# Shaping a minibinder for a DUF6457 domain

The starting design is a 74-residue helical minibinder whose second helix lies along the target, a DUF6457 domain-containing protein from Actinomycetota. Its third and fourth helices add further, largely nonpolar contacts. Every structure and outcome here comes from a model's prediction, and none from an experiment.

Target sequence, possibly one domain of the protein: MNVLREWTELVCRELGVDPATVDRDALLDLTKEVAHGVTRPAAPLTAYVLGLAQGAGSAPPDAVERLTALAQEWERKAAETTGDR

Starting design: SNNERAVAGLTIKELTYGLAYAIIVIMATFPDPADQKLARDVFRDFIKAVKNGDAEALRRIFVRVLDYFEALAQ

In silico complex, binder last:
Amino acid sequence: MNVLREWTELVCRELGVDPATVDRDALLDLTKEVAHGVTRPAAPLTAYVLGLAQGAGSAPPDAVERLTALAQEWERKAAETTGDR
Amino acid sequence: SNNERAVAGLTIKELTYGLAYAIIVIMATFPDPADQKLARDVFRDFIKAVKNGDAEALRRIFVRVLDYFEALAQ
Repeated sequence: MNVLREWTELVCRELGVDPATVDRDALLDLTKEVAHGVTRPAAPLTAYVLGLAQGAGSAPPDAVERLTALAQEWERKAAETTGDR
Repeated sequence: SNNERAVAGLTIKELTYGLAYAIIVIMATFPDPADQKLARDVFRDFIKAVKNGDAEALRRIFVRVLDYFEALAQ
């Protein structure tokens, strides 16, 4: 039995959400960008903040794209500010 | 703690969405057995709290997750 599939089905049922409308791939891709570009522990925290905003109804439609760009810029700024140039 | 203060004003819906997203990410992207155990323990407690409409339990679960990952980042 696939634990991730069972978990996803249960969460969608508890939230009253059609699993076909949940963009789980976009969520997971975002967290890969955050884990790589910022730090691994930031990935679940970023997912948490996105969920809060969606639950409050305040998430912009391009929230995932914005957060991905922030993680990439974070990585670049960290590389530029390590005491050089 | 600062994490307890950060979650004190959150509604059940906000906590539910936030915890669900955090747990999904942990289970999918953190392969270490300790991280997987945290996700499973949190999942069980999370479902119970949602069924009961227990916002205080949801806040405690989320503080536990935040504390865990803050310790991991050190």

Each variant is made from the incumbent, the best design so far, and compared with it. Residues belong to the binder unless marked as the target's.

## The central helix and its flanks

Q: Ile47 rests on target Leu10, and Leu66 grazes target Leu45. What's the binding verdict on Ile47Val+Leu66Ile?

A: Favorable: stronger predicted binding, and this becomes the incumbent. Val47 has no steady contact, while Ile66 meets target Leu45 and Tyr48. Isoleucine's branching may fit that patch better, though either replacement could be responsible.

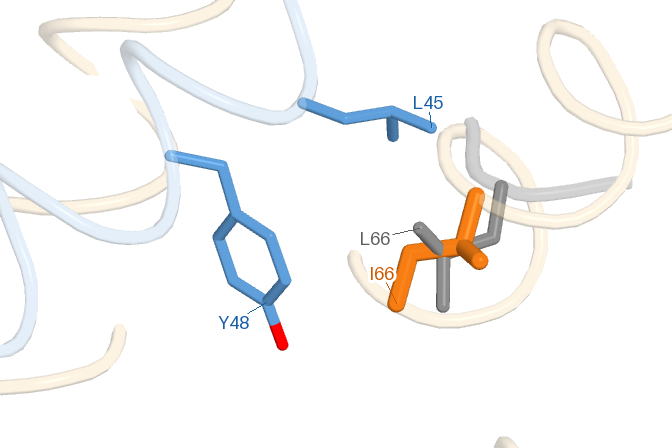
Leu66Ile beside target Leu45 and Tyr48, with the old side chain gray, the new one orange and target residues blue. Only one of the repeated predictions is pictured each time, with dashes for its possible hydrogen bonds; only those that persist from model to model count as bonds in the text.

Q: Glu14 touches target Ala56, and Gly18 skims target Ala47, Tyr48, Gly51 and Leu52. Is Glu14Trp+Gly18Glu likely to strengthen binding?

A: No, it is predicted to weaken it greatly. No reliable bound arrangement emerges. Glutamate may force bulk and charge into a space suited to glycine, but the tryptophan could also interfere.

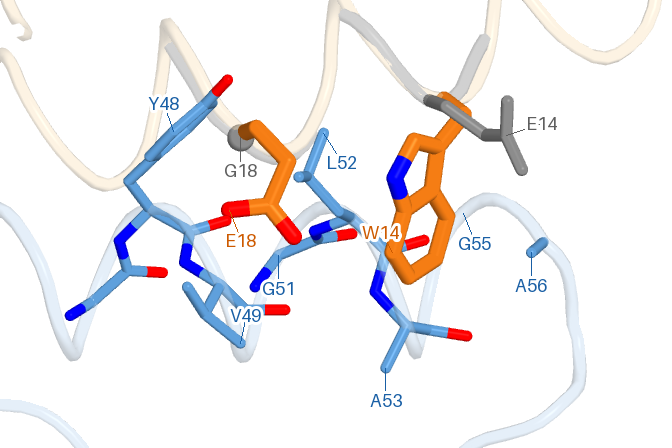
Glu14Trp+Gly18Glu laid onto the earlier design's pose, near target Ala47, Tyr48, Gly51, Leu52 and Ala56.

Q: Arg5 has no steady target contact, while Ala28 sits against target Leu4 and Leu28. Is Arg5Pro+Ala28Asn predicted to be the better binder?

A: No, predicted worse. Asn28 keeps both neighbors, but a polar amide probably suits those leucines poorly. Proline may also disturb the binder's first helix.

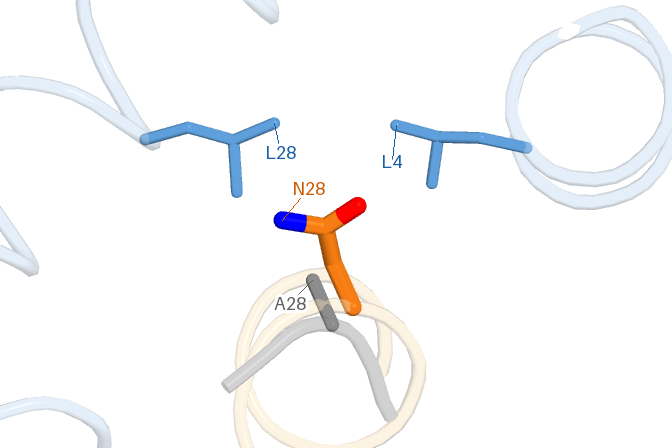
Ala28Asn with target Leu4 and Leu28.

Q: Glu14 touches target Ala56, and Asp32, in a loop, has no lasting target partner. What's the verdict on Glu14Pro+Asp32Glu?

A: Favorable: binding is modelled as stronger, and both replacements carry forward. Pro14 nestles against target Leu52, Gly55 and Ala56, while Glu32 stays unengaged. Proline is often tolerated near a helix's start, and its compact ring plausibly suits this nonpolar patch, although its effect is not isolated.

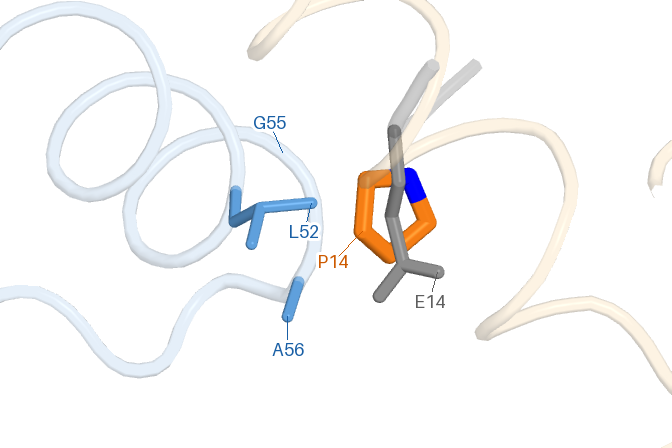
Glu14Pro with target Leu52, Gly55 and Ala56.

Q: Phe30 leans on target Arg40 and Pro44, and Phe46 brushes target Val11 and Leu15. Is Phe30Tyr+Phe46Tyr likely to strengthen binding?

A: No, weaker binding is expected. Tyr30 keeps target Pro44 and hydrogen-bonds to the backbone of target Arg40, but Tyr46 holds no steady contact and Ile23 loses target Trp7. The new bond may not repay the cost of accommodating the hydroxyls.

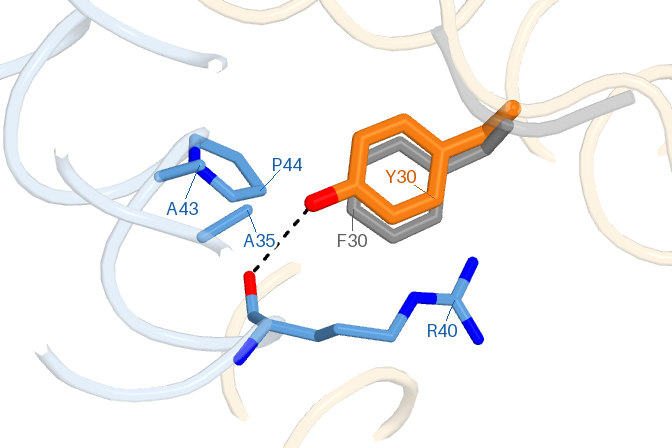
Phe30Tyr, with the old binder laid onto the new pose, near target Ala35, Arg40, Ala43 and Pro44.

Q: Tyr21 spans target Leu27, Ala47, Leu50, Gly51 and Gln54, hydrogen-bonding to the last. Is Tyr21Thr predicted to be the better binder?

A: No, predicted far worse. The threonine reaches only target Ala47, and the hydrogen bond is gone. It seems much too short to fill the space the aromatic ring occupies.

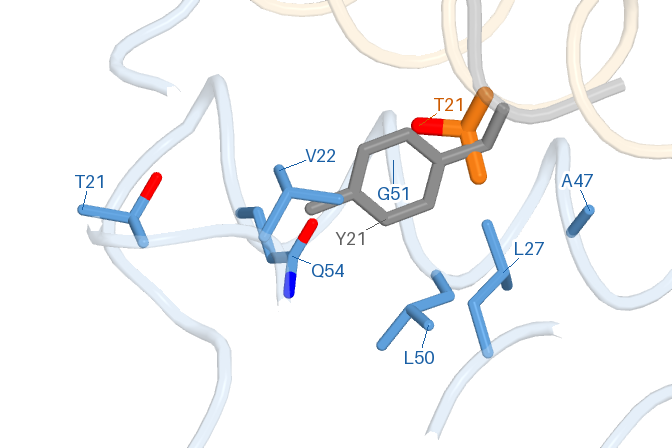
Tyr21Thr among target Leu27, Ala47, Leu50, Gly51 and Gln54.

Q: Pro14 contacts target Leu52, Gly55 and Ala56, and Leu19 lies against target Tyr48. What's the binding verdict on Pro14Arg+Leu19Arg?

A: Unfavorable: much weaker predicted binding. The binder cannot be placed with confidence, so new contacts are unknown. Two long, charged side chains are probably poor substitutes on this largely nonpolar surface.

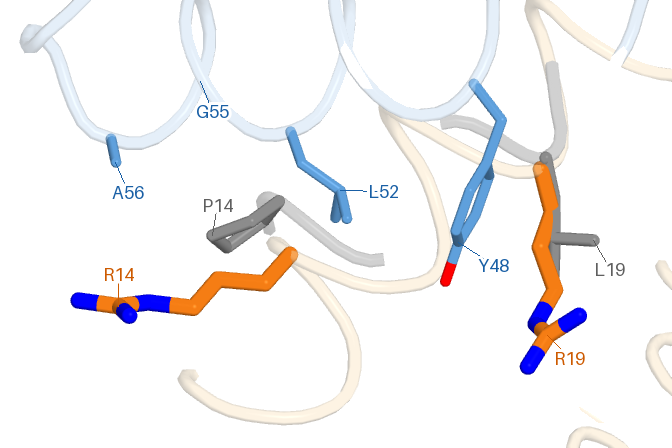
Pro14Arg+Leu19Arg with target Tyr48, Leu52, Gly55 and Ala56.

Q: Pro14 has those same neighbors, and Met27 touches target Val3 and Trp7. Is Pro14Gln+Met27Leu likely to strengthen binding?

A: No, computed binding is far weaker. Gln14 loses target Gly55, and Leu27 retains only target Trp7. Losing proline's rigidity or methionine's reach could matter, but these modest contact changes hardly explain so large a drop.

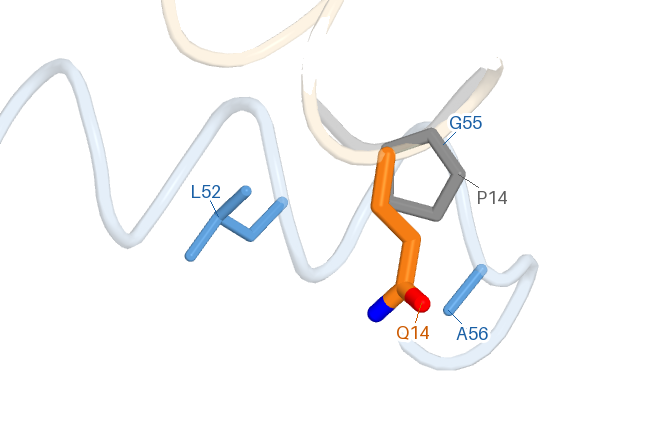
Pro14Gln with target Leu52, Gly55 and Ala56.

## Around the target's first helix and central face

Q: Phe46 makes only glancing contact with target Val11 and Leu15. Is Phe46Thr predicted to be the better binder?

A: Yes, predicted far better, and it takes over as incumbent. Thr46 settles against target Leu15. Elsewhere, Phe43 gains that same leucine, Ile24 trades target Leu27 for target Thr8, and Tyr17 hydrogen-bonds to the backbone of target Asp18. Removing a bulky ring apparently lets its neighbors seat better.

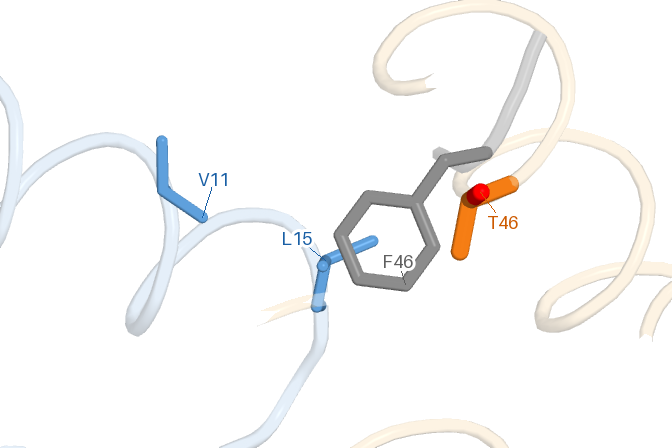
Phe46Thr with target Val11 and Leu15.

Q: Gly18 lies close to target Ala47, Tyr48, Gly51 and Leu52, and Met27 rests on target Trp7. What's the verdict on Gly18Val+Met27Leu?

A: Unfavorable: far weaker modelled binding, with no dependable placement on the target. Valine may wedge the helices apart where glycine allows a close approach. However, both variants containing Met27Leu fare badly, so the blame cannot be assigned.

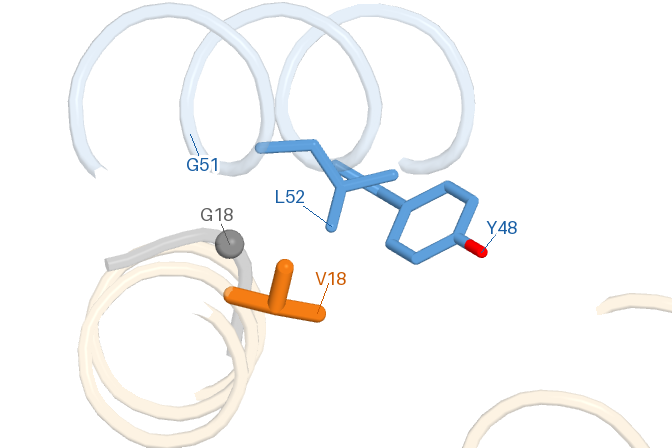
Gly18Val with target Tyr48, Gly51 and Leu52.

Q: Phe43 covers target Trp7, Val11, Glu14 and Leu15. Is Phe43Trp likely to strengthen binding?

A: No, it is expected to weaken it. Trp43 keeps those partners and adds target Leu10, but Tyr17 loses its hydrogen bond to target Asp18. The larger ring may shift the surrounding fit, so wider contact need not help.

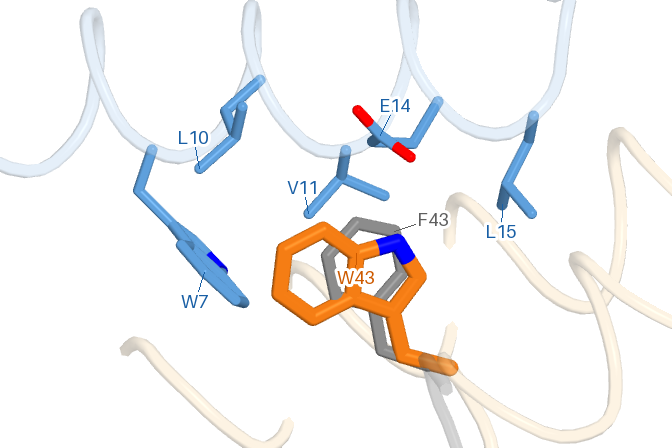
Phe43Trp with target Trp7, Leu10, Val11, Glu14 and Leu15.

## The fourth helix and the interface edges

Q: Phe62 presses against target Leu45 and Tyr48. Is Phe62Ser predicted to be the better binder?

A: Yes, predicted better, and the replacement is kept. Ser62 still touches target Tyr48 and now hydrogen-bonds to it, while Ile66 picks up target Leu45 and Leu10 regains target Leu52. A small polar group may satisfy the tyrosine while leaving room for nearby nonpolar packing.

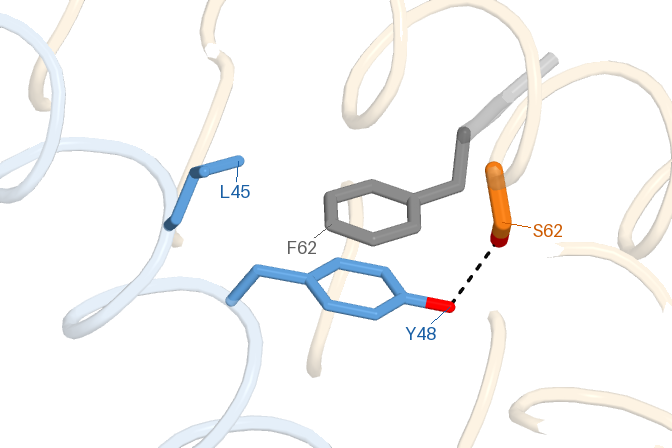
Phe62Ser with target Leu45 and Tyr48.

Q: Lys13 lies against target Gly55. What's the binding verdict on Lys13Gln?

A: Indifferent: no real change is predicted, so the incumbent stays. Gln13 keeps the contact and hydrogen-bonds to that glycine's backbone, perhaps merely replacing a bond to water.

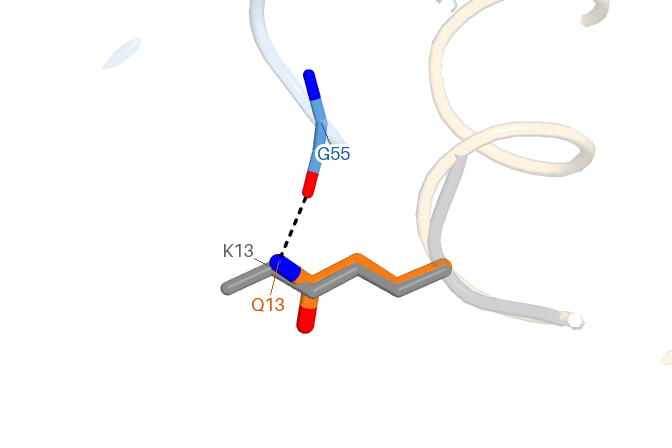
Lys13Gln with target Gly55.

Q: Gln36, in the third helix, makes no steady target contact. Is Gln36Arg likely to strengthen binding?

A: No, it is predicted to be neutral and is not kept. Arg36 also finds no partner, which probably explains why the added charge matters little.

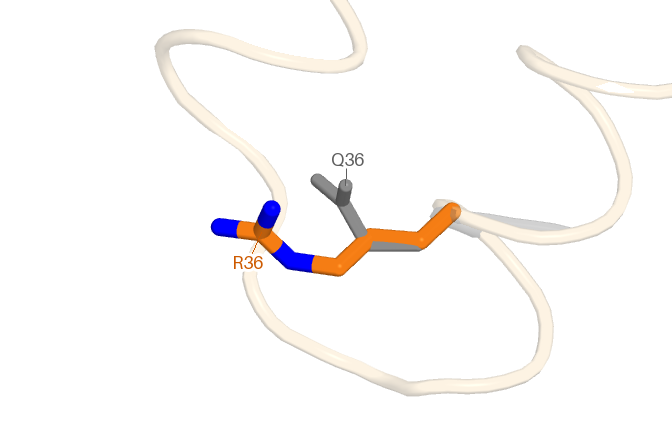
Gln36Arg, with no target residue near enough to draw.

Q: Phe30 reaches from its loop to target Arg40 and Pro44. Is Phe30Gln predicted to be the better binder?

A: No, predicted comparable, and the incumbent stands. Gln30 only grazes target Arg40. Gains elsewhere may compensate: Val25 meets target Ala43, Ile66 meets target Tyr48, and the Ile23 backbone hydrogen-bonds to target Trp7.

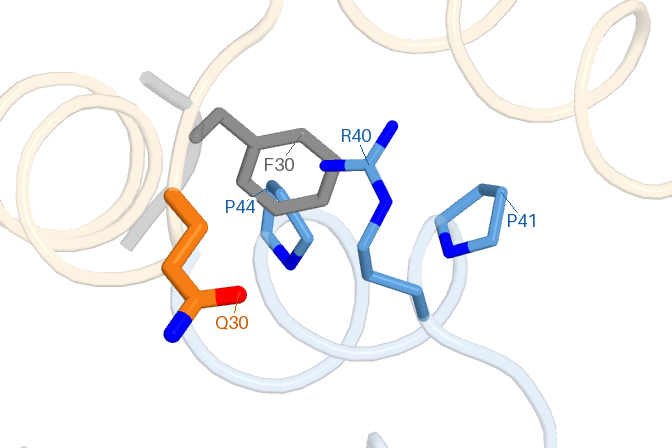
Phe30Gln with target Arg40, Pro41 and Pro44.

Q: Thr16 touches target Leu15. What's the verdict on Thr16Phe?

A: Unfavorable: weaker predicted binding. Phe16 keeps that contact and extends to target Gly16 and Val17. The contacts do not explain the decline, though the ring may crowd the target's loop.

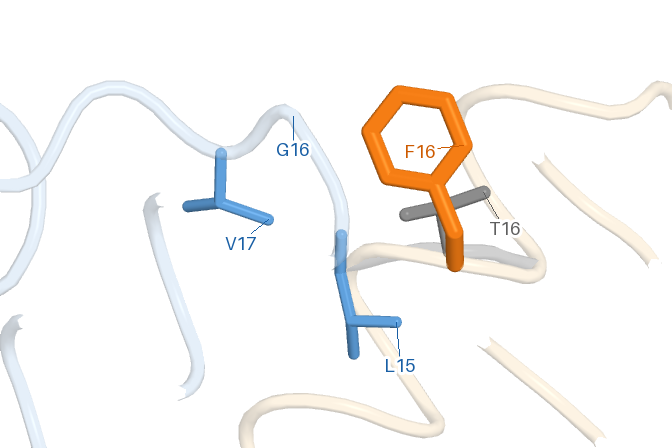
Thr16Phe with target Leu15, Gly16 and Val17.

## The whole interface

The best design is Glu14Pro+Asp32Glu+Phe46Thr+Ile47Val+Phe62Ser+Leu66Ile. It is predicted to bind far better than the start, with a confidently modelled interface.

Its sequence: SNNERAVAGLTIKPLTYGLAYAIIVIMATFPEPADQKLARDVFRDTVKAVKNGDAEALRRISVRVIDYFEALAQ

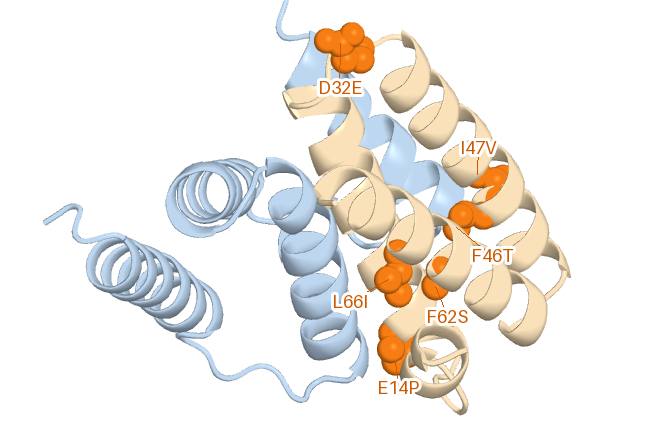
The final complex, with the target pale blue, the binder pale orange and side chains that differ from the start as orange spheres.

The predictions favor a largely nonpolar second helix anchored by Tyr21, whose ring lies among target Leu27, Ala47 and Leu50 and which hydrogen-bonds to target Gln54. Paired replacements suggest, less firmly, keeping compact Pro14, tiny Gly18 and nonpolar Leu19, Met27 and Ala28.

On the flanks, they favor phenylalanine over tryptophan at position 43, a small threonine at 46 against target Leu15, and a hydrogen-bonding serine at 62 beside target Tyr48. Positions 13, 30 and 36 each tolerate a polar replacement. The predictions argue against shortening Tyr21, adding bulk at 16 or 43, and putting charge on the central helix's nonpolar face. They reward an extra contact or hydrogen bond only sometimes, apparently when the surrounding fit benefits too.